# Substitutions in a nanobody against a bacterial nucleoid-associated protein

Our target is a bacterial nucleoid-associated protein.

Target sequence: MSLKDKYDLVKKAKELQKKLRAEVVEVNAGAVNIVINGEQKVQSVNIDKAQIDVNNLEKLEREIKSALEQAVTKSQQIAANIAKGMGLGF

Starting nanobody, numbered sequentially along the chain: QVQLQESGGGLVQPGGSLRLSCIASGRTDGVQMVGWFRQVPGKERTFVSGILLGAGVAYYVNSVKGRFTISRDRAKNTVYLQMNSLKPEDTAVYYCAAIDLDKDEFYWGQGTQVTVSS

Every structure and effect you will hear about comes from computational prediction rather than measurement.

## 1. V57E/D102E

We begin with V57E/D102E, a variant predicted to bind worse than its parent, the starting nanobody. In CDR2, V57 rests against the target's L16, L20 and A79. Glutamate keeps A79 and reaches A83 but loses both leucines, and the nanobody's framework loses hydrogen bonds to target M1. In CDR3, position 102 stays peripheral. A charge beside those leucines may be the problem, though we cannot separate the substitutions.

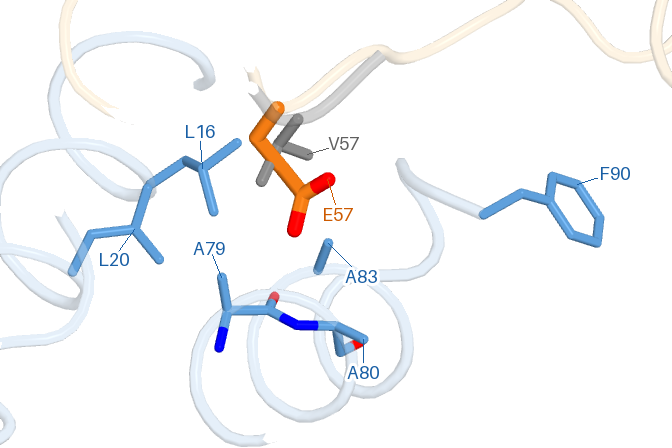
V57E beside target L16, L20, A79 and A83, with the old side chain gray, the new one orange and target residues blue. Here and below, any dashes link polar atoms that lie close in one sampled model; the text follows the consensus of the predictions, so the two can differ.

## 2. L101T

With L101T in place, the nanobody is expected to bind less well. This CDR3 leucine lies along the target helix at V10, A13 and K14. Threonine holds on to K14 and adds a hydrogen bond to Q17, but gives up V10 and A13. The polar gain apparently cannot repay the lost nonpolar contact, so we keep leucine.

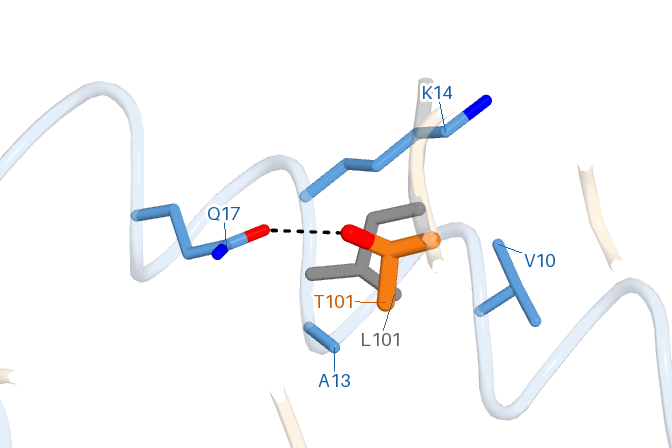
L101T with target V10, A13, K14 and Q17.

## 3. Q32P/A55W

In the presence of Q32P/A55W, modelled binding is diminished. Position 32, in CDR1, only grazes target Q17 either way. In CDR2, A55 meets target L20 and E39, and tryptophan extends that to G38, Q40, S75, Q76 and A79. So the footprint grows without paying off. Proline might constrain CDR1, but the contacts don't explain the decline.

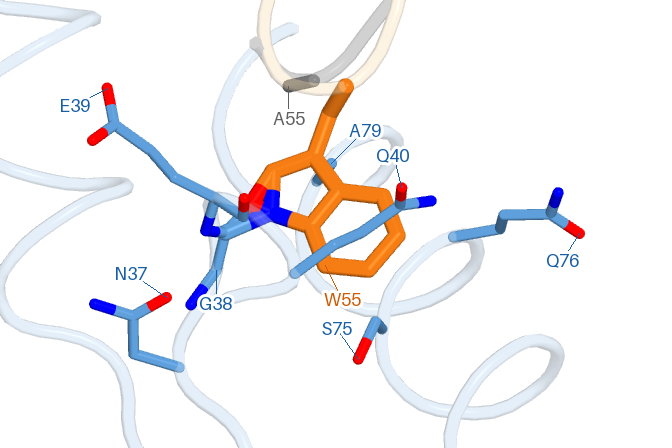
A55W with target G38, E39, Q40, S75, Q76 and A79.

## 4. G54L/F106W

For predicted binding, G54L/F106W is on par with the parent, which we retain. Tryptophan in CDR3 covers the same target residues as phenylalanine: M1, K6, L9 and V10. Leucine in CDR2 only skims the target's E39–K41 loop, while the nanobody's A55 loses target L20. One large aromatic seems able to replace another at 106.

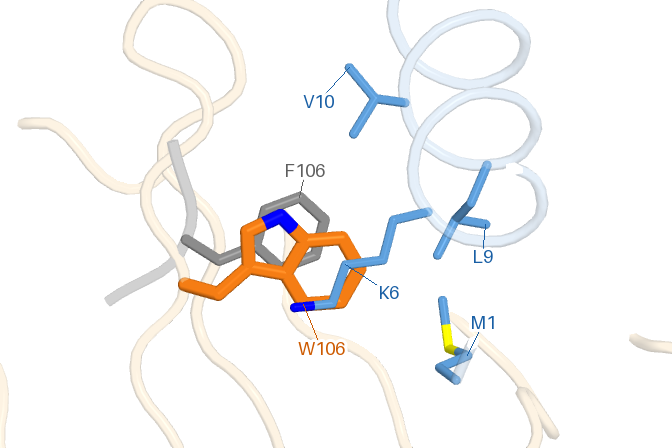
F106W with target M1, K6, L9 and V10.

## 5. Q32E/L52F/F106I

The Q32E/L52F/F106I variant is predicted to bind far worse. The model cannot place it reliably, so we have no new contacts to read. In the parent, Q32 is marginal, CDR2's L52 touches target L16, and F106 covers the target's N-terminal patch. Losing that ring is a plausible cause, but so is added bulk at 52.

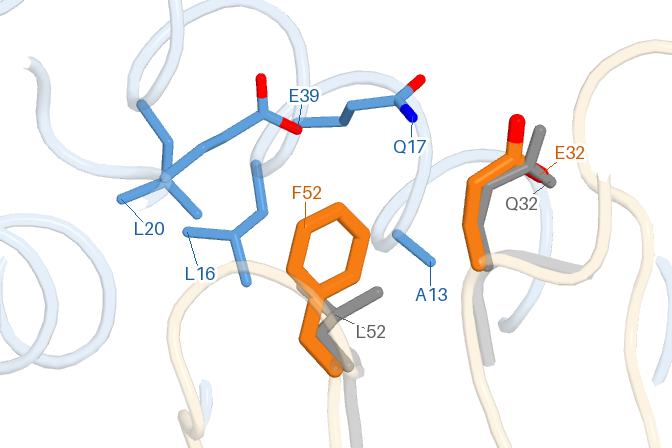
L52F and Q32E with target A13, L16, Q17, L20 and E39.

## 6. Q32L/D102N/F106P

With Q32L/D102N/F106P, we expect much weaker binding, and again no trustworthy complex emerges. The parent's Q32 and D102 only brush target Q17 and K14, respectively. That points our suspicion at 106, where proline removes a broad contact surface and restricts the backbone.

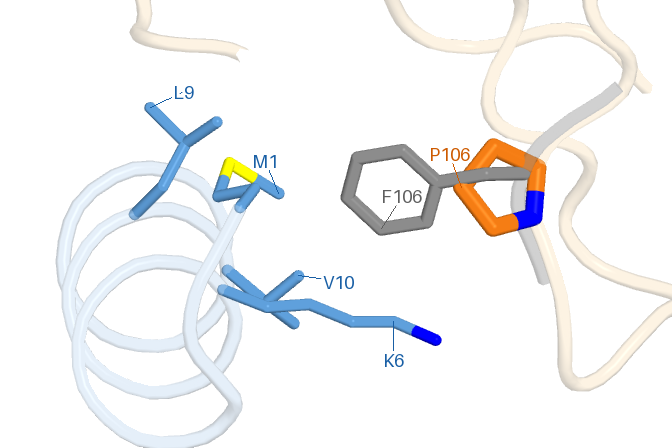
F106P, laid onto the parent's pose, with target M1, K6, L9 and V10.

## 7. Q32Y/A58L

Under Q32Y/A58L, computed binding falls sharply. Yet tyrosine turns a glancing contact with target Q17 into real packing against Q17 and R21, with a hydrogen bond to R21. In CDR2, position 58 stays at the fringe near target F90. These contacts don't account for the drop, and our parent is still the starting nanobody.

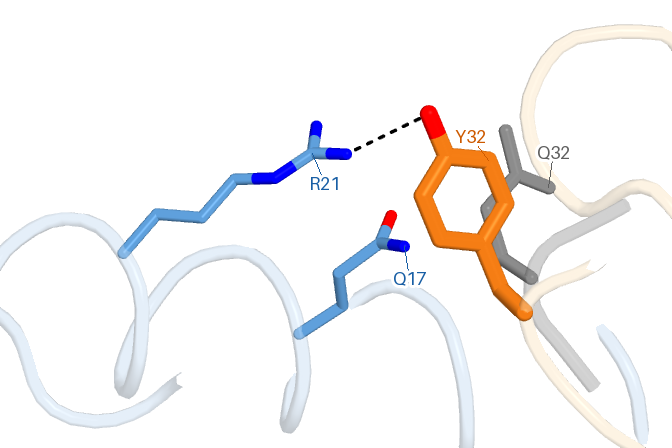
Q32Y with target Q17 and R21.

## 8. D104E

As for D104E, it should make the nanobody superior to its parent in predicted binding. In CDR3, aspartate hardly reaches target K6 and V10. Glutamate settles against V10, and the nanobody's L52 picks up target Q17. The charge is unchanged, so the extra methylene's reach is a reasonable explanation. We carry D104E forward.

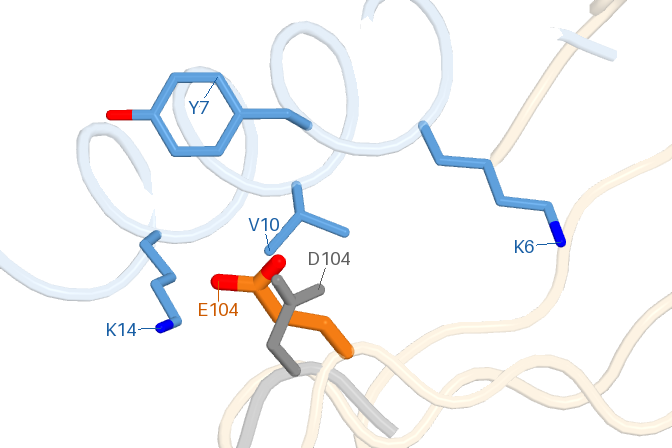
D104E with target K6, Y7, V10 and K14.

## 9. A55S/Y59W

The A55S/Y59W variant is predicted to bind better. Serine lets go of target L20, keeps E39 and gains a backbone hydrogen bond with Q40. At 59, in CDR2, tyrosine touches target L9, L16 and L88, while tryptophan touches A13, L16 and L88. A small polar residue may suit the loop, and a broad ring the hydrophobic surface, but we cannot divide the credit. Both join E104 in the new parent.

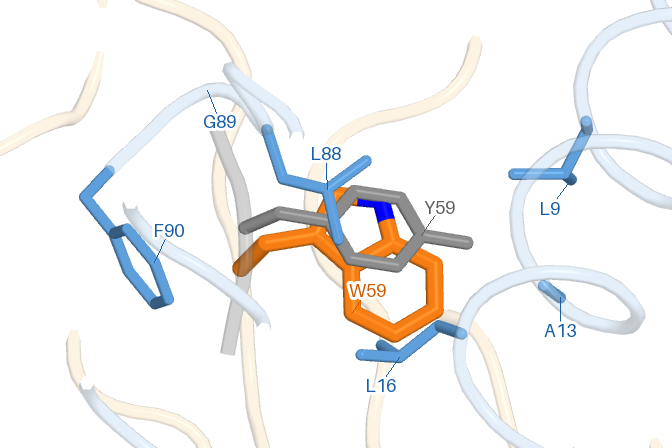
Y59W with target L9, A13, L16 and L88.

## 10. L52F/S55F

Put L52F/S55F into that parent, and it is expected to bind far worse. F52 keeps target L16 but trades Q17 for A13. F55 reaches L20 but loses the hydrogen bond to Q40. Meanwhile, the nanobody's M33 and V57 come off target L9 and L20, respectively. I would infer that the rings crowd CDR2 and disturb their neighbors.

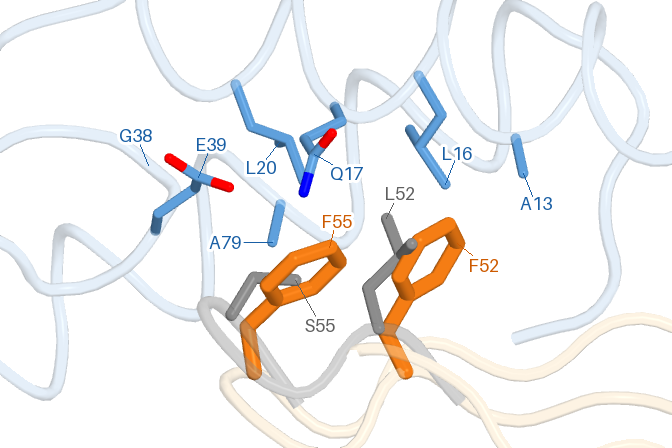
S55F and L52F with target A13, L16, Q17, L20 and E39.

## 11. S55A/F106P

In the presence of S55A/F106P, modelled binding is greatly diminished. Alanine loses the Q40 hydrogen bond, and proline has no lasting contact where phenylalanine covered target K6, L9 and V10. Several CDR2 contacts fade too, although the nanobody's E105 gains a salt bridge to target K6. Since earlier parents accommodated A55, proline is the likelier cause.

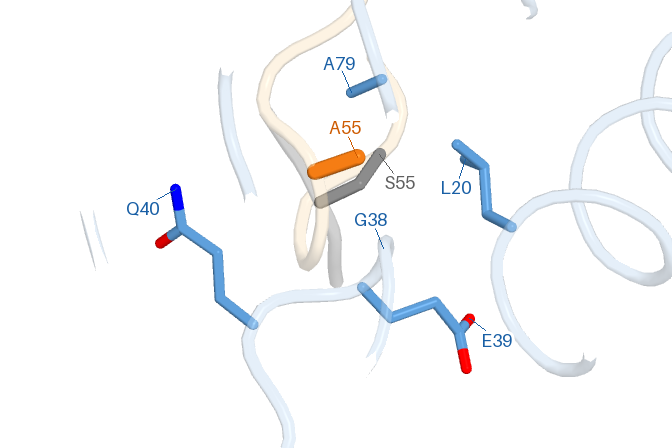
S55A with target L20, G38, E39, Q40 and A79.

## 12. V57A/W59S/F106D

In terms of predicted binding, V57A/W59S/F106D is far inferior to the parent, and its placement on the target is uncertain. Think about what we remove: V57 against target L20 and A79, W59 against A13, L16 and L88, and F106 against K6, L9 and V10. Small or charged replacements presumably cannot cover these largely nonpolar surfaces.

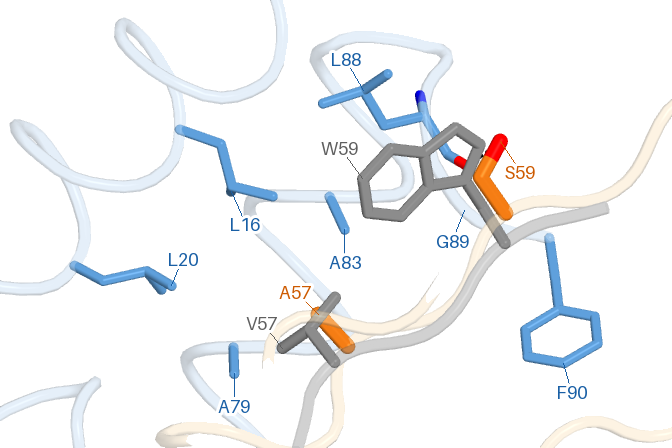
W59S and V57A with target L16, L20, A79, A83 and L88.

## 13. G54K/W59F

The G54K/W59F variant is computed to bind about equally well, so the parent stays. Lysine leans on target E39, which glycine scarcely reaches, but also approaches the similarly charged R21. Phenylalanine keeps target L16 and L88 and exchanges A13 for F90. A smaller aromatic seems acceptable at 59.

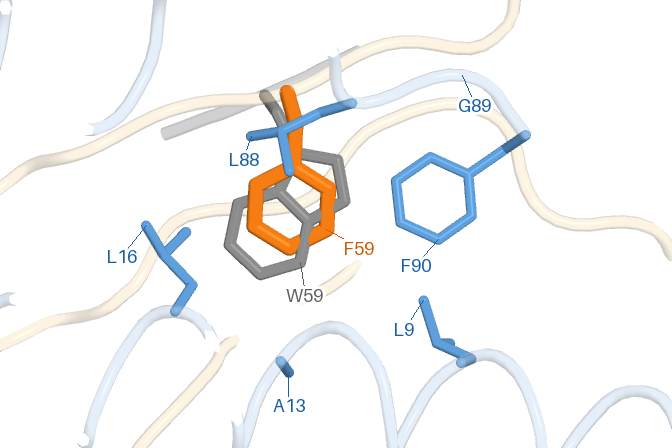
W59F with target L9, A13, L16, L88 and F90.

## 14. G54L/W59Y/E104A

With G54L/W59Y/E104A, we expect much the same binding and again keep the parent. Leucine gains contact with target E39, while tyrosine retains only L88. Alanine still touches target V10 but lacks the salt bridge that E104 makes with K14 in the current parent. Either that bridge is dispensable, or gains elsewhere offset its loss.

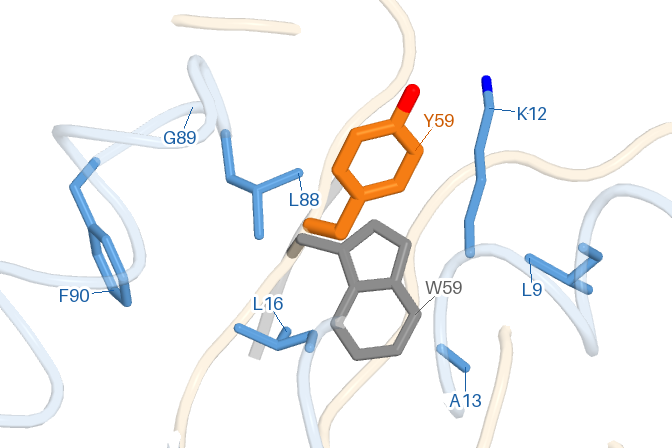
W59Y with target A13, L16, L88 and F90.

## 15. L101R

Given L101R alone, predicted binding is severely diminished, and the model finds no dependable arrangement. Leucine sits against target V10 and A13, with its backbone hydrogen-bonded to K14. Arginine would bring a long, positive side chain to a nonpolar spot beside a lysine. Recall threonine, and the inference is that this position prefers a hydrophobic residue. L101 stays.

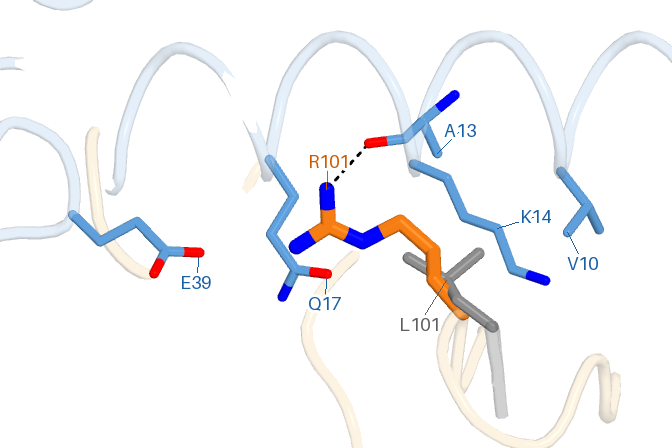
L101R with target V10, A13, K14 and Q17.

## 16. Q32D/L52E/G54L

For Q32D/L52E/G54L, the prediction is binding superior to the parent's. Where glutamine only grazes target Q17, aspartate hydrogen-bonds to it and forms a salt bridge with R21. E52 keeps target L16, drops Q17 and adds L20 and E39, despite sharing E39's negative charge. L54 goes beyond glycine's faint contact to lie against E39 and K41. The salt bridge is an attractive explanation, but no variant isolates it. We keep all three.

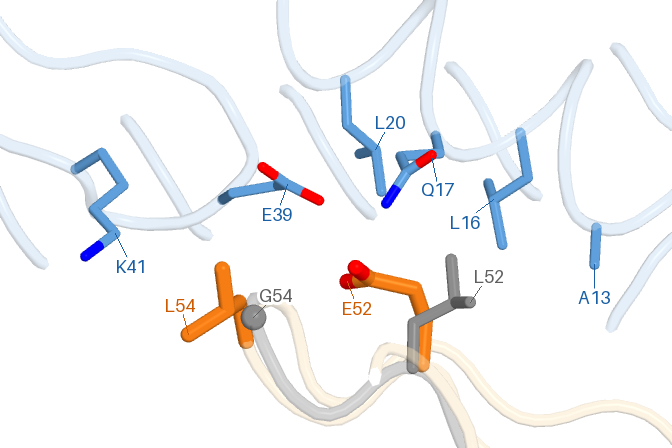
L52E and G54L with target L16, Q17, L20, E39 and K41.

## What this target wants from a binder

Our best design carries Q32D/L52E/G54L/A55S/Y59W/D104E. It is predicted to bind far better than the starting nanobody, with a confidently modelled interface.

Final sequence: QVQLQESGGGLVQPGGSLRLSCIASGRTDGVDMVGWFRQVPGKERTFVSGIELLSGVAWYVNSVKGRFTISRDRAKNTVYLQMNSLKPEDTAVYYCAAIDLDKEEFYWGQGTQVTVSS

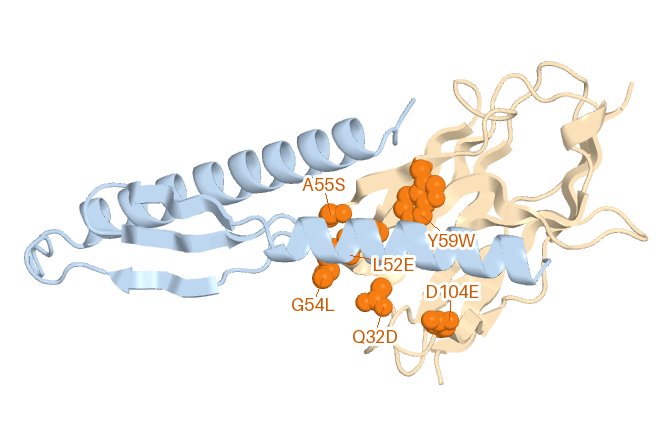
The whole final complex, with the target pale blue, the nanobody pale orange and side chains that differ from the start as orange spheres.

The predictions favor hydrophobic coverage of the target's N-terminal helix. That means leucine at nanobody position 101, over target V10 and A13, and a large aromatic at 106, over M1, K6, L9 and V10. The nanobody's M33, F37 and F47 stay gathered around target L9, though we never vary them. In CDR2, the predictions favor valine at 57 and an aromatic at 59, facing target L16, A79 and L88.

Around that core, they favor well-placed acidic residues. Glutamate at 104, near target V10 and K14, is the only gain we see in isolation. Aspartate at 32, facing target R21, and glutamate at 52 have support only together with L54. Position 54 appears tolerant, while 55 fares best small.

What do the predictions steer us away from? Polar or positive residues at 101, and, on evidence from combined substitutions, losing the aromatic at 106, shrinking or charging 57, and placing bulky rings at 52 or 55. Extra contacts alone are no guarantee of better predicted binding.